Client: Which surface does my minibinder cover on the chemotaxis protein CheX from Azovibrio restrictus?

Target: MTAPTPIKKALKPADVEVFAETIGHYFERITGEKALVRTAYLLETEAPPQDDFNGMIIVHGSYQGSVCFAAPRGLLTHVLMRMGQQEYSDADHLDIVGEIANTLAGRARRVLGEGLEITPPHTYTRAGRALPSPASGTPLVIPFTWQIYAAVLVVHLDVLG

Starting binder: MKKKIKHLYAINESPSSGGNPRYKVQMIDVEDVDDPDDIDFSGYDLSEEAKEDVKEVFRRLSR

The predicted pose of the binder on its target:
């Protein structure tokens, strides 16, 4: 079902499977313990969630939009500790939230095809501000847990053409 | 009144015969649902735990 302007449809269950696998597998690789991904939802009527630190990736090429990873300070501090870091400044937290966002978005190419191009992450705290997402469709929100922490990946993509 | 969500995905991980985990994702249409206890799970292959996970998301978004 298509109209003259590109209209995004809901991601298929198979596409959501790949994002869930990507989230779980990534945390297992970097920490030895996978994340649990139990649900996702299409958010119709409000701004997507954010957290203490956020890493936003703008996507272009065959798609337009954004991928954003949002996580509480505690999660990111724990990840930094697992990676052997001994200092945990806000800059360290912004760096790691951006690195995680970049990795998760980069793996989206497996789902969406090699025509997907990503930008360096834009990182910000709760006091900061997201970039405008170029997508106009409905964002997919994927909450997940790792250890005792809750975090979210927001996938906000329009298909072009 | 505007709905925050129309679609939920339930995501279940299960072992496969090859040892690789397999994720099963099912999309649940909740556009006409106001009460999580009214979500119709018939026709879906979900454990009771998975059903409760879906209801909990619906509750959080309905507050």
């Amino acid at each position: 079902m298509t109209a003259p302007t590109p209209i995004k449809k809901a991601l298929k269950p198979a596409d959501v499977e790949v994002f869930a696998e990507t989230i779980g597998h990534y945390f297992e690789r970097i920490t030895g313990e996978k994340a649990l991904v139990r649900t996702a939802y299409l958010l119709e009527t409000e701004a997507p969630p954010q957290d203490d630190f956020n890493g936003m990736i703008i996507v272009h090429g065959s798609y337009q939009g954004s991928v954003c990873f949002a996580a509480p300070r505690g999660l990111l501090t724990h990840v930094l500790m697992r990676m052997g870091q001994q200092e945990y400044s806000d800059a360290d937290h912004l760096d790691i939230v951006g690195e995680i966002a970049n990795t998760l978005a980069g793996r989206a190419r497996r789902v969406l095809g090699e025509g997907l191009e990503i930008t360096p992450p834009h990182t910000y705290t709760r006091a900061g501000r997201a970039l405008p997402s170029p997508a106009s469709g409905t964002p997919l929100v994927i909450p997940f847990t790792w250890q005792i922490y809750a975090a979210v990946l927001v996938v906000h993509l329009d298909v072009l053409g | 009144m505007k709905k925050k969500i129309k679609h939920l995905y339930a995501i279940n991980e299960s072992p496969s015969s090859g040892g690789n985990p397999r994720y099963k994702v099912q999309m649940i249409d909740v556009e006409d649902v106001d009460d999580p206890d009214d979500i119709d799970f018939s026709g879906y292959d979900l454990s009771e735990e998975a059903k409760e996970d879906v209801k909990e998301v619906f509750r959080r978004l309905s507050r």

Consultant: It covers an exposed strand and its flanking loops, from target Val37 to Glu46, and the neighboring helix from Pro13 to Glu21. The binder's first strand pairs with that target strand, its second faces the target helix, and its own helix lies over target Arg38, Thr39 and Tyr41. All structures and outcomes here are computed, not measured. Each step is compared with the parent, the best design so far.

Client: What about alanine in place of Lys2, a binder loop residue that grazes target Thr45?

Consultant: Predicted affinity is about the same. Alanine also just brushes Thr45, so the lysine side chain probably contributes little.

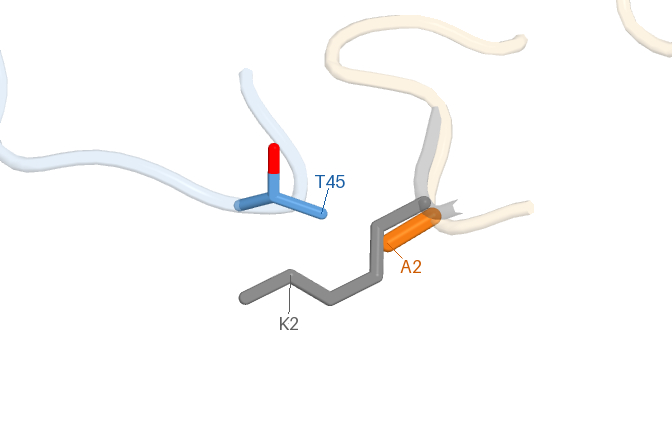
Alanine in place of Lys2 near Thr45, with the old side chain gray, the new one orange and target residues blue. Here and below, any dashes link polar atoms that lie close in one sampled model; the text counts only contacts that most of the models share.

Client: And asparagine in place of Tyr23, which rests on Ala20 and Glu21 of the target helix?

Consultant: It ranks level with the parent. Asn23 makes no steady contact and binder Ile11 loses target Ala20, which suggests the tyrosine's packing is worth little.

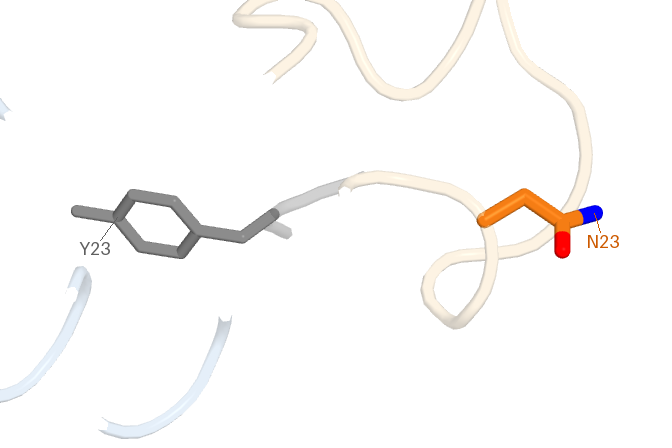
Asparagine in place of Tyr23, with the old binder overlaid on the new pose and no target residue close enough to draw.

Client: Suppose we put glycine in place of Lys4, arginine in place of Tyr23 and valine in place of Leu61. Lys4 pairs backbones with target Glu44 and salt-bridges to Glu46, while Leu61 touches target Tyr41.

Consultant: That ranks far lower. No reliable binding pose emerges, so there are no contacts to interpret, and no single substitution can be blamed.

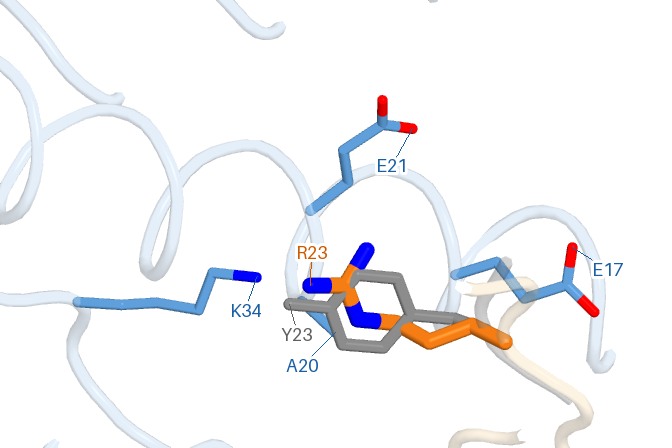
Arginine in place of Tyr23, with target Glu17, Ala20, Glu21 and Lys34.

Client: What of methionine in place of Lys4, the partner of target Glu44 and Glu46?

Consultant: It is expected to hurt. Met4 still lies against Glu46, but the salt bridge and backbone bond disappear, as do binder Ile5's contact with target Tyr41 and binder Glu49's bridge to target Arg38. Lysine may help position this loop.

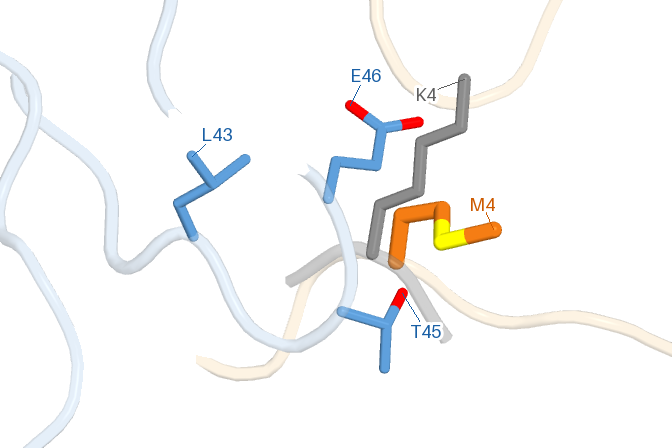
Methionine in place of Lys4, with target Leu43, Thr45 and Glu46.

Client: How about phenylalanine in place of Ala10, which only skims target Arg38 from the first strand?

Consultant: Predicted affinity is lower. The ring merely grazes Arg38 and Thr39, apparently adding bulk without finding a pocket, though the contacts don't show what causes the loss.

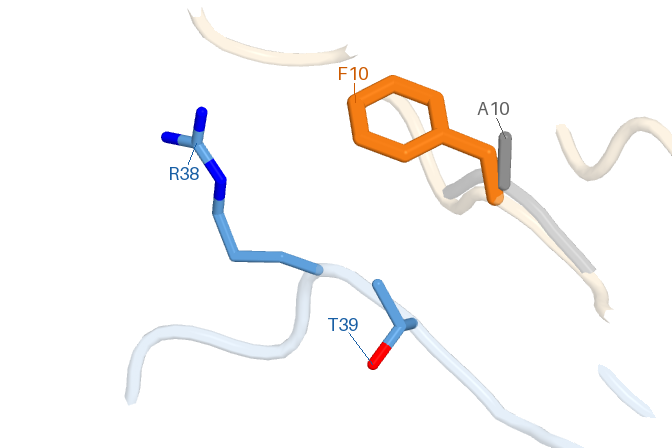
Phenylalanine in place of Ala10, with target Arg38 and Thr39.

Client: And leucine in place of Tyr23, over target Ala20 and Glu21?

Consultant: This ranks higher and becomes the parent. Leu23 touches the same two residues. A compact nonpolar side chain may fit this shallow surface better than a large ring, while covering what asparagine leaves bare.

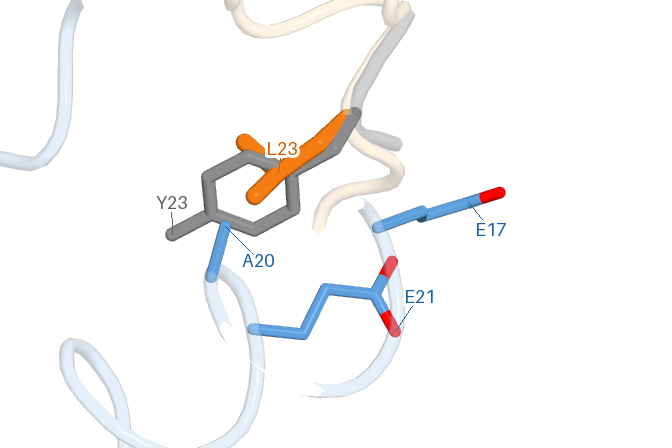
Leucine in place of Tyr23, with target Glu17, Ala20 and Glu21.

Client: Consider phenylalanine in place of Tyr9. The tyrosine sits against target Val16, Ala40, Leu42 and Leu140, and hydrogen-bonds to the backbones of target Leu11 and Ala40.

Consultant: It is expected to help, and is carried forward. Phe9 gives up the Leu11 bond, keeps the rest and adds target Pro13. The pocket is largely hydrophobic, so burying a hydroxyl there probably costs more than its hydrogen bond repays.

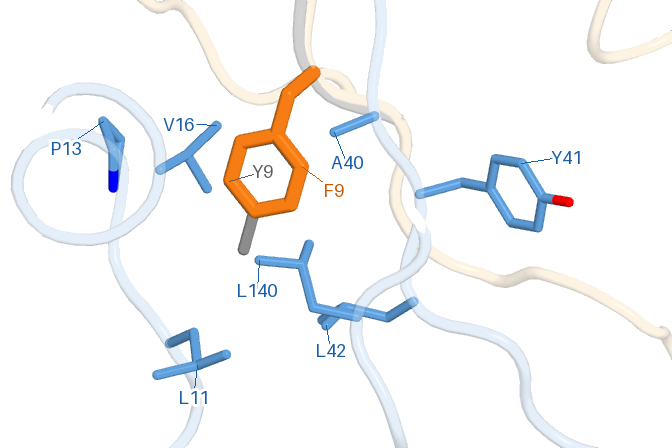
Phenylalanine in place of Tyr9, with target Leu11, Pro13, Val16, Ala40, Tyr41, Leu42 and Leu140.

Client: What happens with arginine in place of Lys4, which holds target Glu44 and Glu46?

Consultant: The design ranks lower. Arg4 keeps the backbone bond, packing and salt bridge, so the contacts offer no explanation. Positive charge alone seems insufficient here.

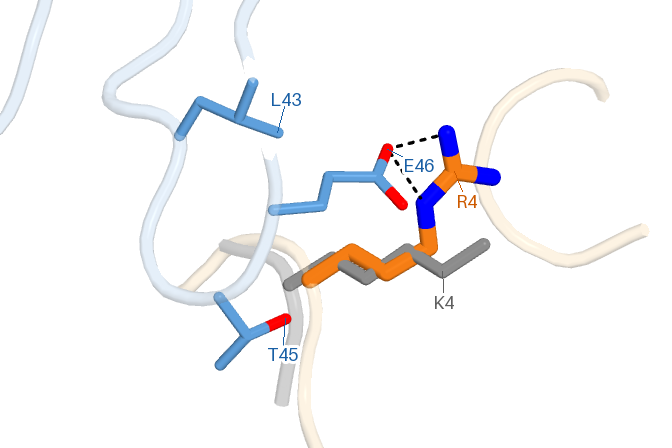
Arginine in place of Lys4, with target Leu43, Thr45 and Glu46.

Client: Take threonine in place of Ile5, leucine in place of Val25 and phenylalanine in place of Glu49. On the target, Ile5 touches Tyr41, Val25 covers Pro13, Val16 and Glu17, and Glu49 salt-bridges to Arg38.

Consultant: Predicted affinity is far lower. Leu25 keeps its neighbors and adds a backbone hydrogen bond to Glu17, but Phe49 only leans on Arg38 and Thr5 leaves Tyr41. Binder Lys4 and Lys6 lose contacts with target Glu44, and binder Leu8 with Tyr41. That loosening may explain the drop, though its source isn't isolated.

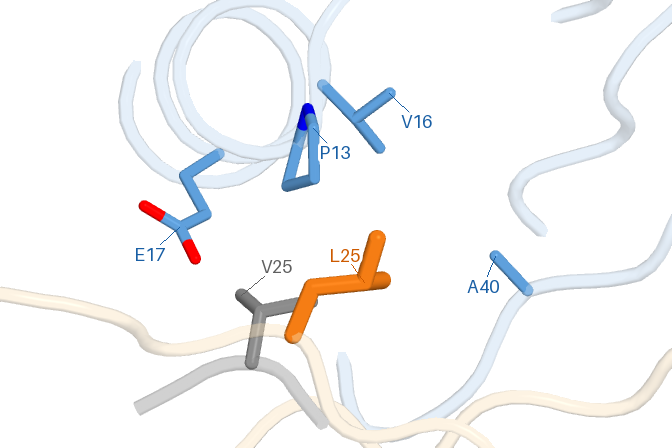
Leucine in place of Val25, with target Pro13, Val16, Glu17 and Ala40.

Client: How about leucine in place of Ile5, alanine in place of Glu49 and isoleucine in place of Leu61? Ile5 and Leu61 both touch target Tyr41, and Glu49 pairs with target Arg38.

Consultant: Together they are expected to hurt greatly. Ile61 stays on Tyr41, but Leu5 just grazes target Leu42, Ala49 has no steady partner, and binder Lys4 loses target Glu44 and Glu46. A displaced loop is again a plausible cause.

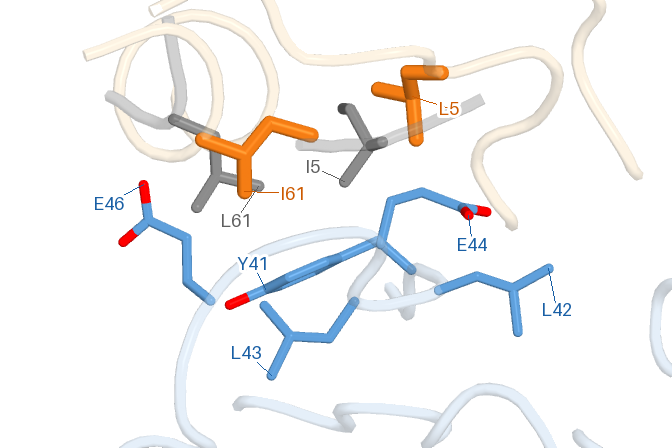
Leucine in place of Ile5 and isoleucine in place of Leu61, with target Tyr41, Leu42, Leu43, Glu44 and Glu46.

Client: And lysine in place of Leu61, which meets target Tyr41 from the binder helix?

Consultant: The ranking hardly moves. Lys61 still lies against Tyr41, hydrogen-bonds to it and salt-bridges to target Glu46. Such exposed polar contacts may gain little over contact with water.

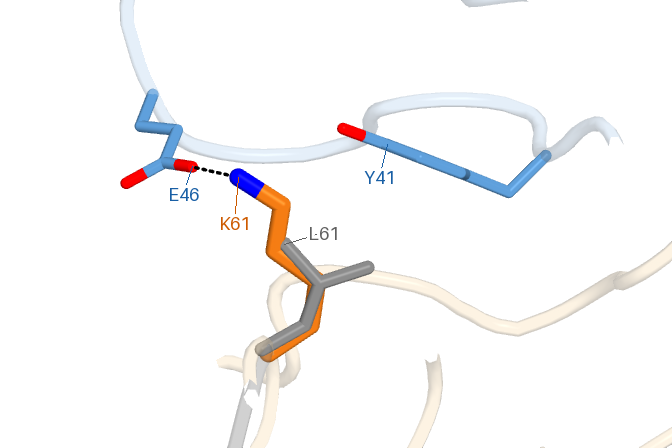
Lysine in place of Leu61, with target Tyr41 and Glu46.

Client: What of lysine in place of His7, which pairs backbones with target Leu42 and rests against it?

Consultant: Predicted affinity is essentially unchanged, so His7 stays. Lysine makes both contacts, probably because the backbone bond doesn't require a particular side chain.

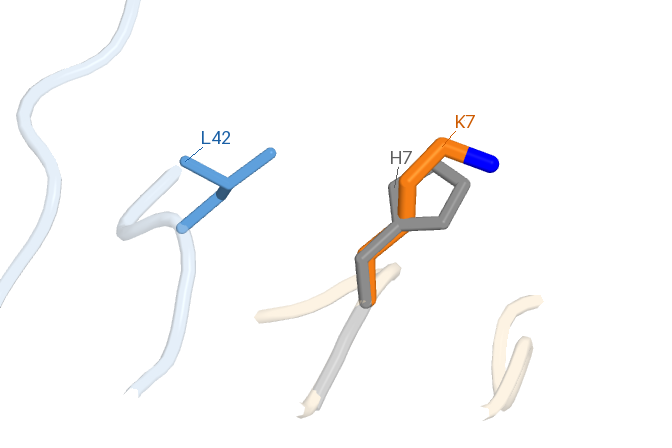
Lysine in place of His7, with target Leu42.

Client: And glutamate in place of Lys3, which in this parent only brushes target Glu44 and Thr45?

Consultant: It ranks far lower. Glu3 settles against Thr45, but binder Lys4 loses its hold on Glu44 and Glu46. The new negative charge is probably repelled by those target glutamates.

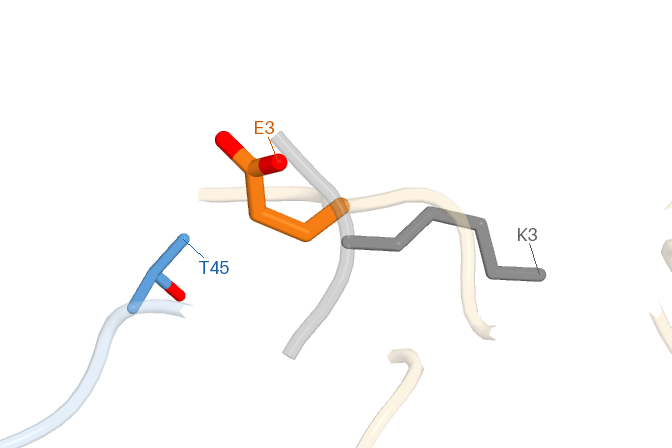
Glutamate in place of Lys3, with target Thr45.

Client: Suppose we combine leucine in place of Lys2, valine in place of Ile11 and glutamine in place of Leu23. On the target, Lys2 now touches Thr45, Ile11 spans Val16, Ala20 and Val37 to Thr39, and Leu23 covers Ala20 and Glu21.

Consultant: The combination is expected to hurt. Leu2 hardly reaches Thr45, Val11 loses Val16 and Ala20, and Gln23 trades its packing for a hydrogen bond to Glu21's backbone. Reduced nonpolar cover on the target helix may be responsible.

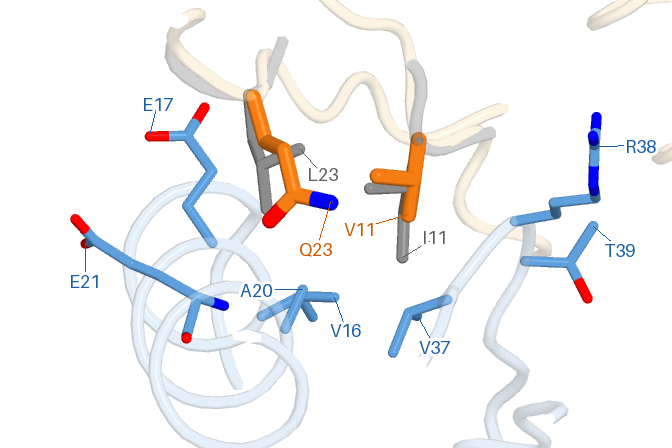
Valine in place of Ile11 and glutamine in place of Leu23, with target Val16, Glu17, Ala20, Glu21, Val37, Arg38 and Thr39.

Client: What about only valine in place of Ile11, which spans the target's helix and strand edge?

Consultant: It ties with the parent. Val11 again loses target Val16 and Ala20 but keeps Val37 to Thr39, including the backbone bond to Arg38. The previous loss therefore probably involves the other substitutions.

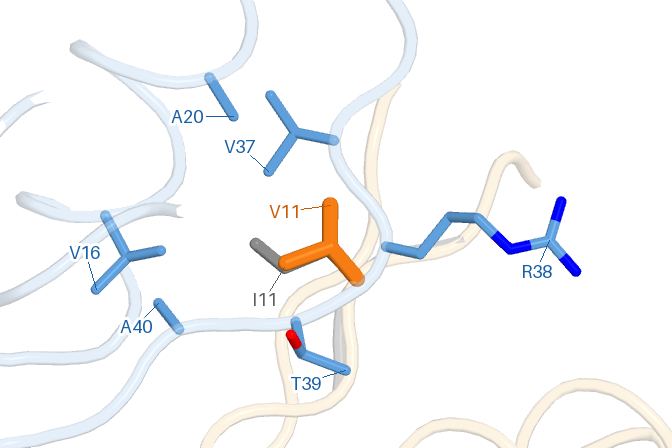
Valine in place of Ile11, with target Val16, Ala20, Val37, Arg38, Thr39 and Ala40.

Client: And threonine in place of Ile5, on target Tyr41, by itself?

Consultant: Little change is predicted. Thr5, branched like isoleucine, keeps Tyr41 and hydrogen-bonds to the backbone of target Leu42. Alone, it doesn't account for the large drop in the earlier combination.

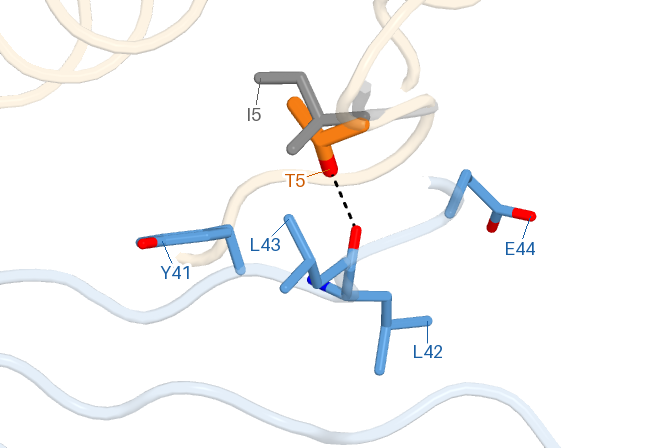
Threonine in place of Ile5, with target Tyr41, Leu42, Leu43 and Glu44.

Client: How does glutamine in place of Leu8 fare? That strand residue also touches target Tyr41.

Consultant: Predicted affinity is much lower. Gln8 keeps Tyr41 and even hydrogen-bonds to target Thr39, so lost contacts aren't the explanation. Partly burying a polar amide may be costly here.

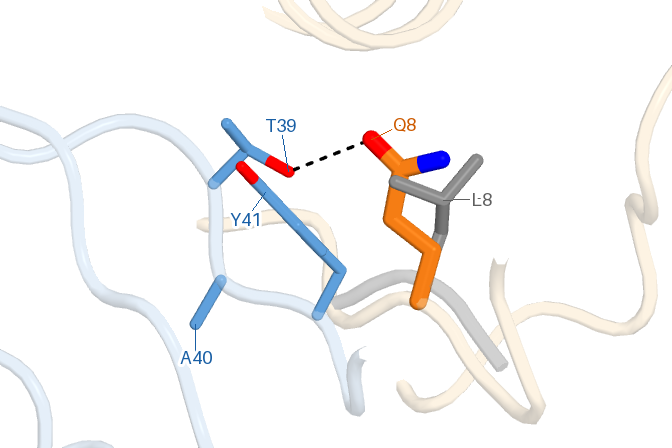
Glutamine in place of Leu8, with target Thr39, Ala40 and Tyr41.

Client: And glutamate in place of Asp53, which lies against target Arg38 and salt-bridges to it?

Consultant: That ranks lower. Glu53 still touches Arg38 but forms no salt bridge, perhaps because the extra carbon misplaces its charge.

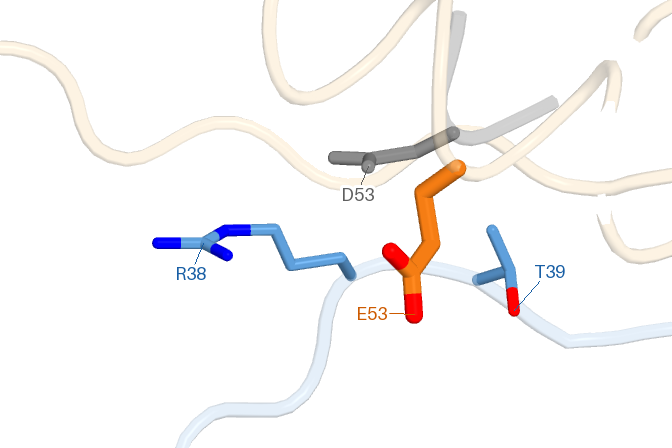
Glutamate in place of Asp53, with target Arg38 and Thr39.

Client: What about lysine in place of His7, alanine in place of Val25 and threonine in place of Val57? On the target, His7 pairs with Leu42, Val25 covers Pro13, Val16 and Glu17, and Val57 touches Thr39 and Tyr41.

Consultant: The set is expected to help, and all three are kept. Those contacts persist, Thr57 hydrogen-bonds to Thr39, and binder Ala25 and Leu23 make backbone hydrogen bonds to target Glu17 and Glu21. Lys7 alone is neutral, so the gain may come from a closer approach at Ala25, the new hydroxyl at Thr57, or the combination.

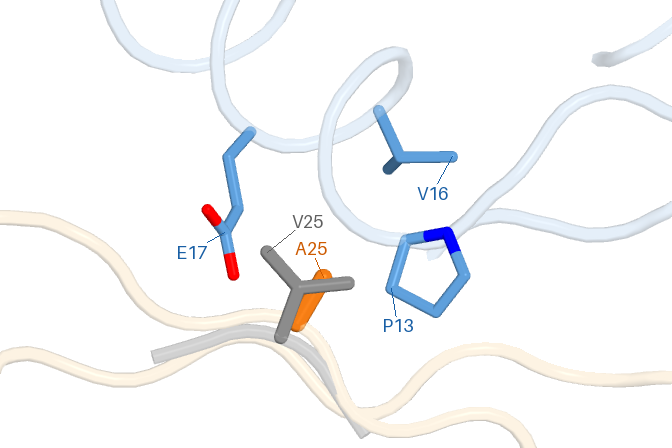
Alanine in place of Val25, with target Pro13, Val16 and Glu17.

Client: Which design is best overall?

Consultant: That one, with Lys7, Phe9, Leu23, Ala25 and Thr57. It ranks far higher than the start, and its predicted interface is confident.

Final binder: MKKKIKKLFAINESPSSGGNPRLKAQMIDVEDVDDPDDIDFSGYDLSEEAKEDVKETFRRLSR

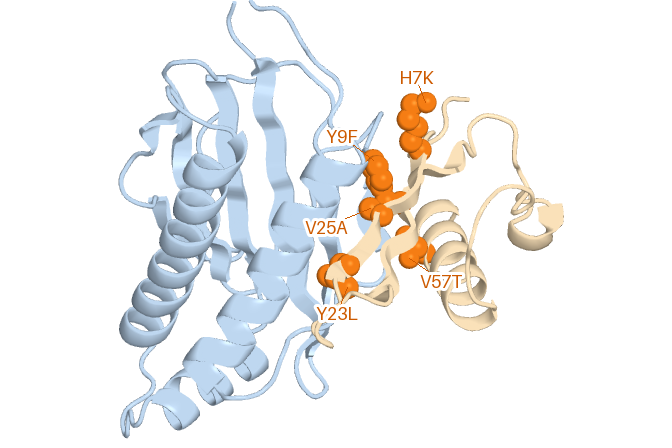
The whole final complex, with the target pale blue, the binder pale orange and side chains that differ from the start as orange spheres.

Client: So what does this target want from a binder?

Consultant: The predictions favor a strand whose residues 7, 9 and 11 pair backbones with target Leu42, Ala40 and Arg38. They favor phenylalanine at binder position 9 in the hydrophobic pocket, leucine at 8 against target Tyr41, and leucine at 23 on the target helix, with isoleucine or valine at 11. Lysine at 4 suits the target's acidic loop, and aspartate at 53 is preferred beside target Arg38, although the final model lacks that salt bridge. Alanine at 25 and threonine at 57 are supported only as part of a set.

They argue against glutamate at binder positions 3 and 53, methionine or arginine at 4, glutamine at 8, phenylalanine at 10, and combinations that pull the binder's first loop from target Glu44 and Glu46.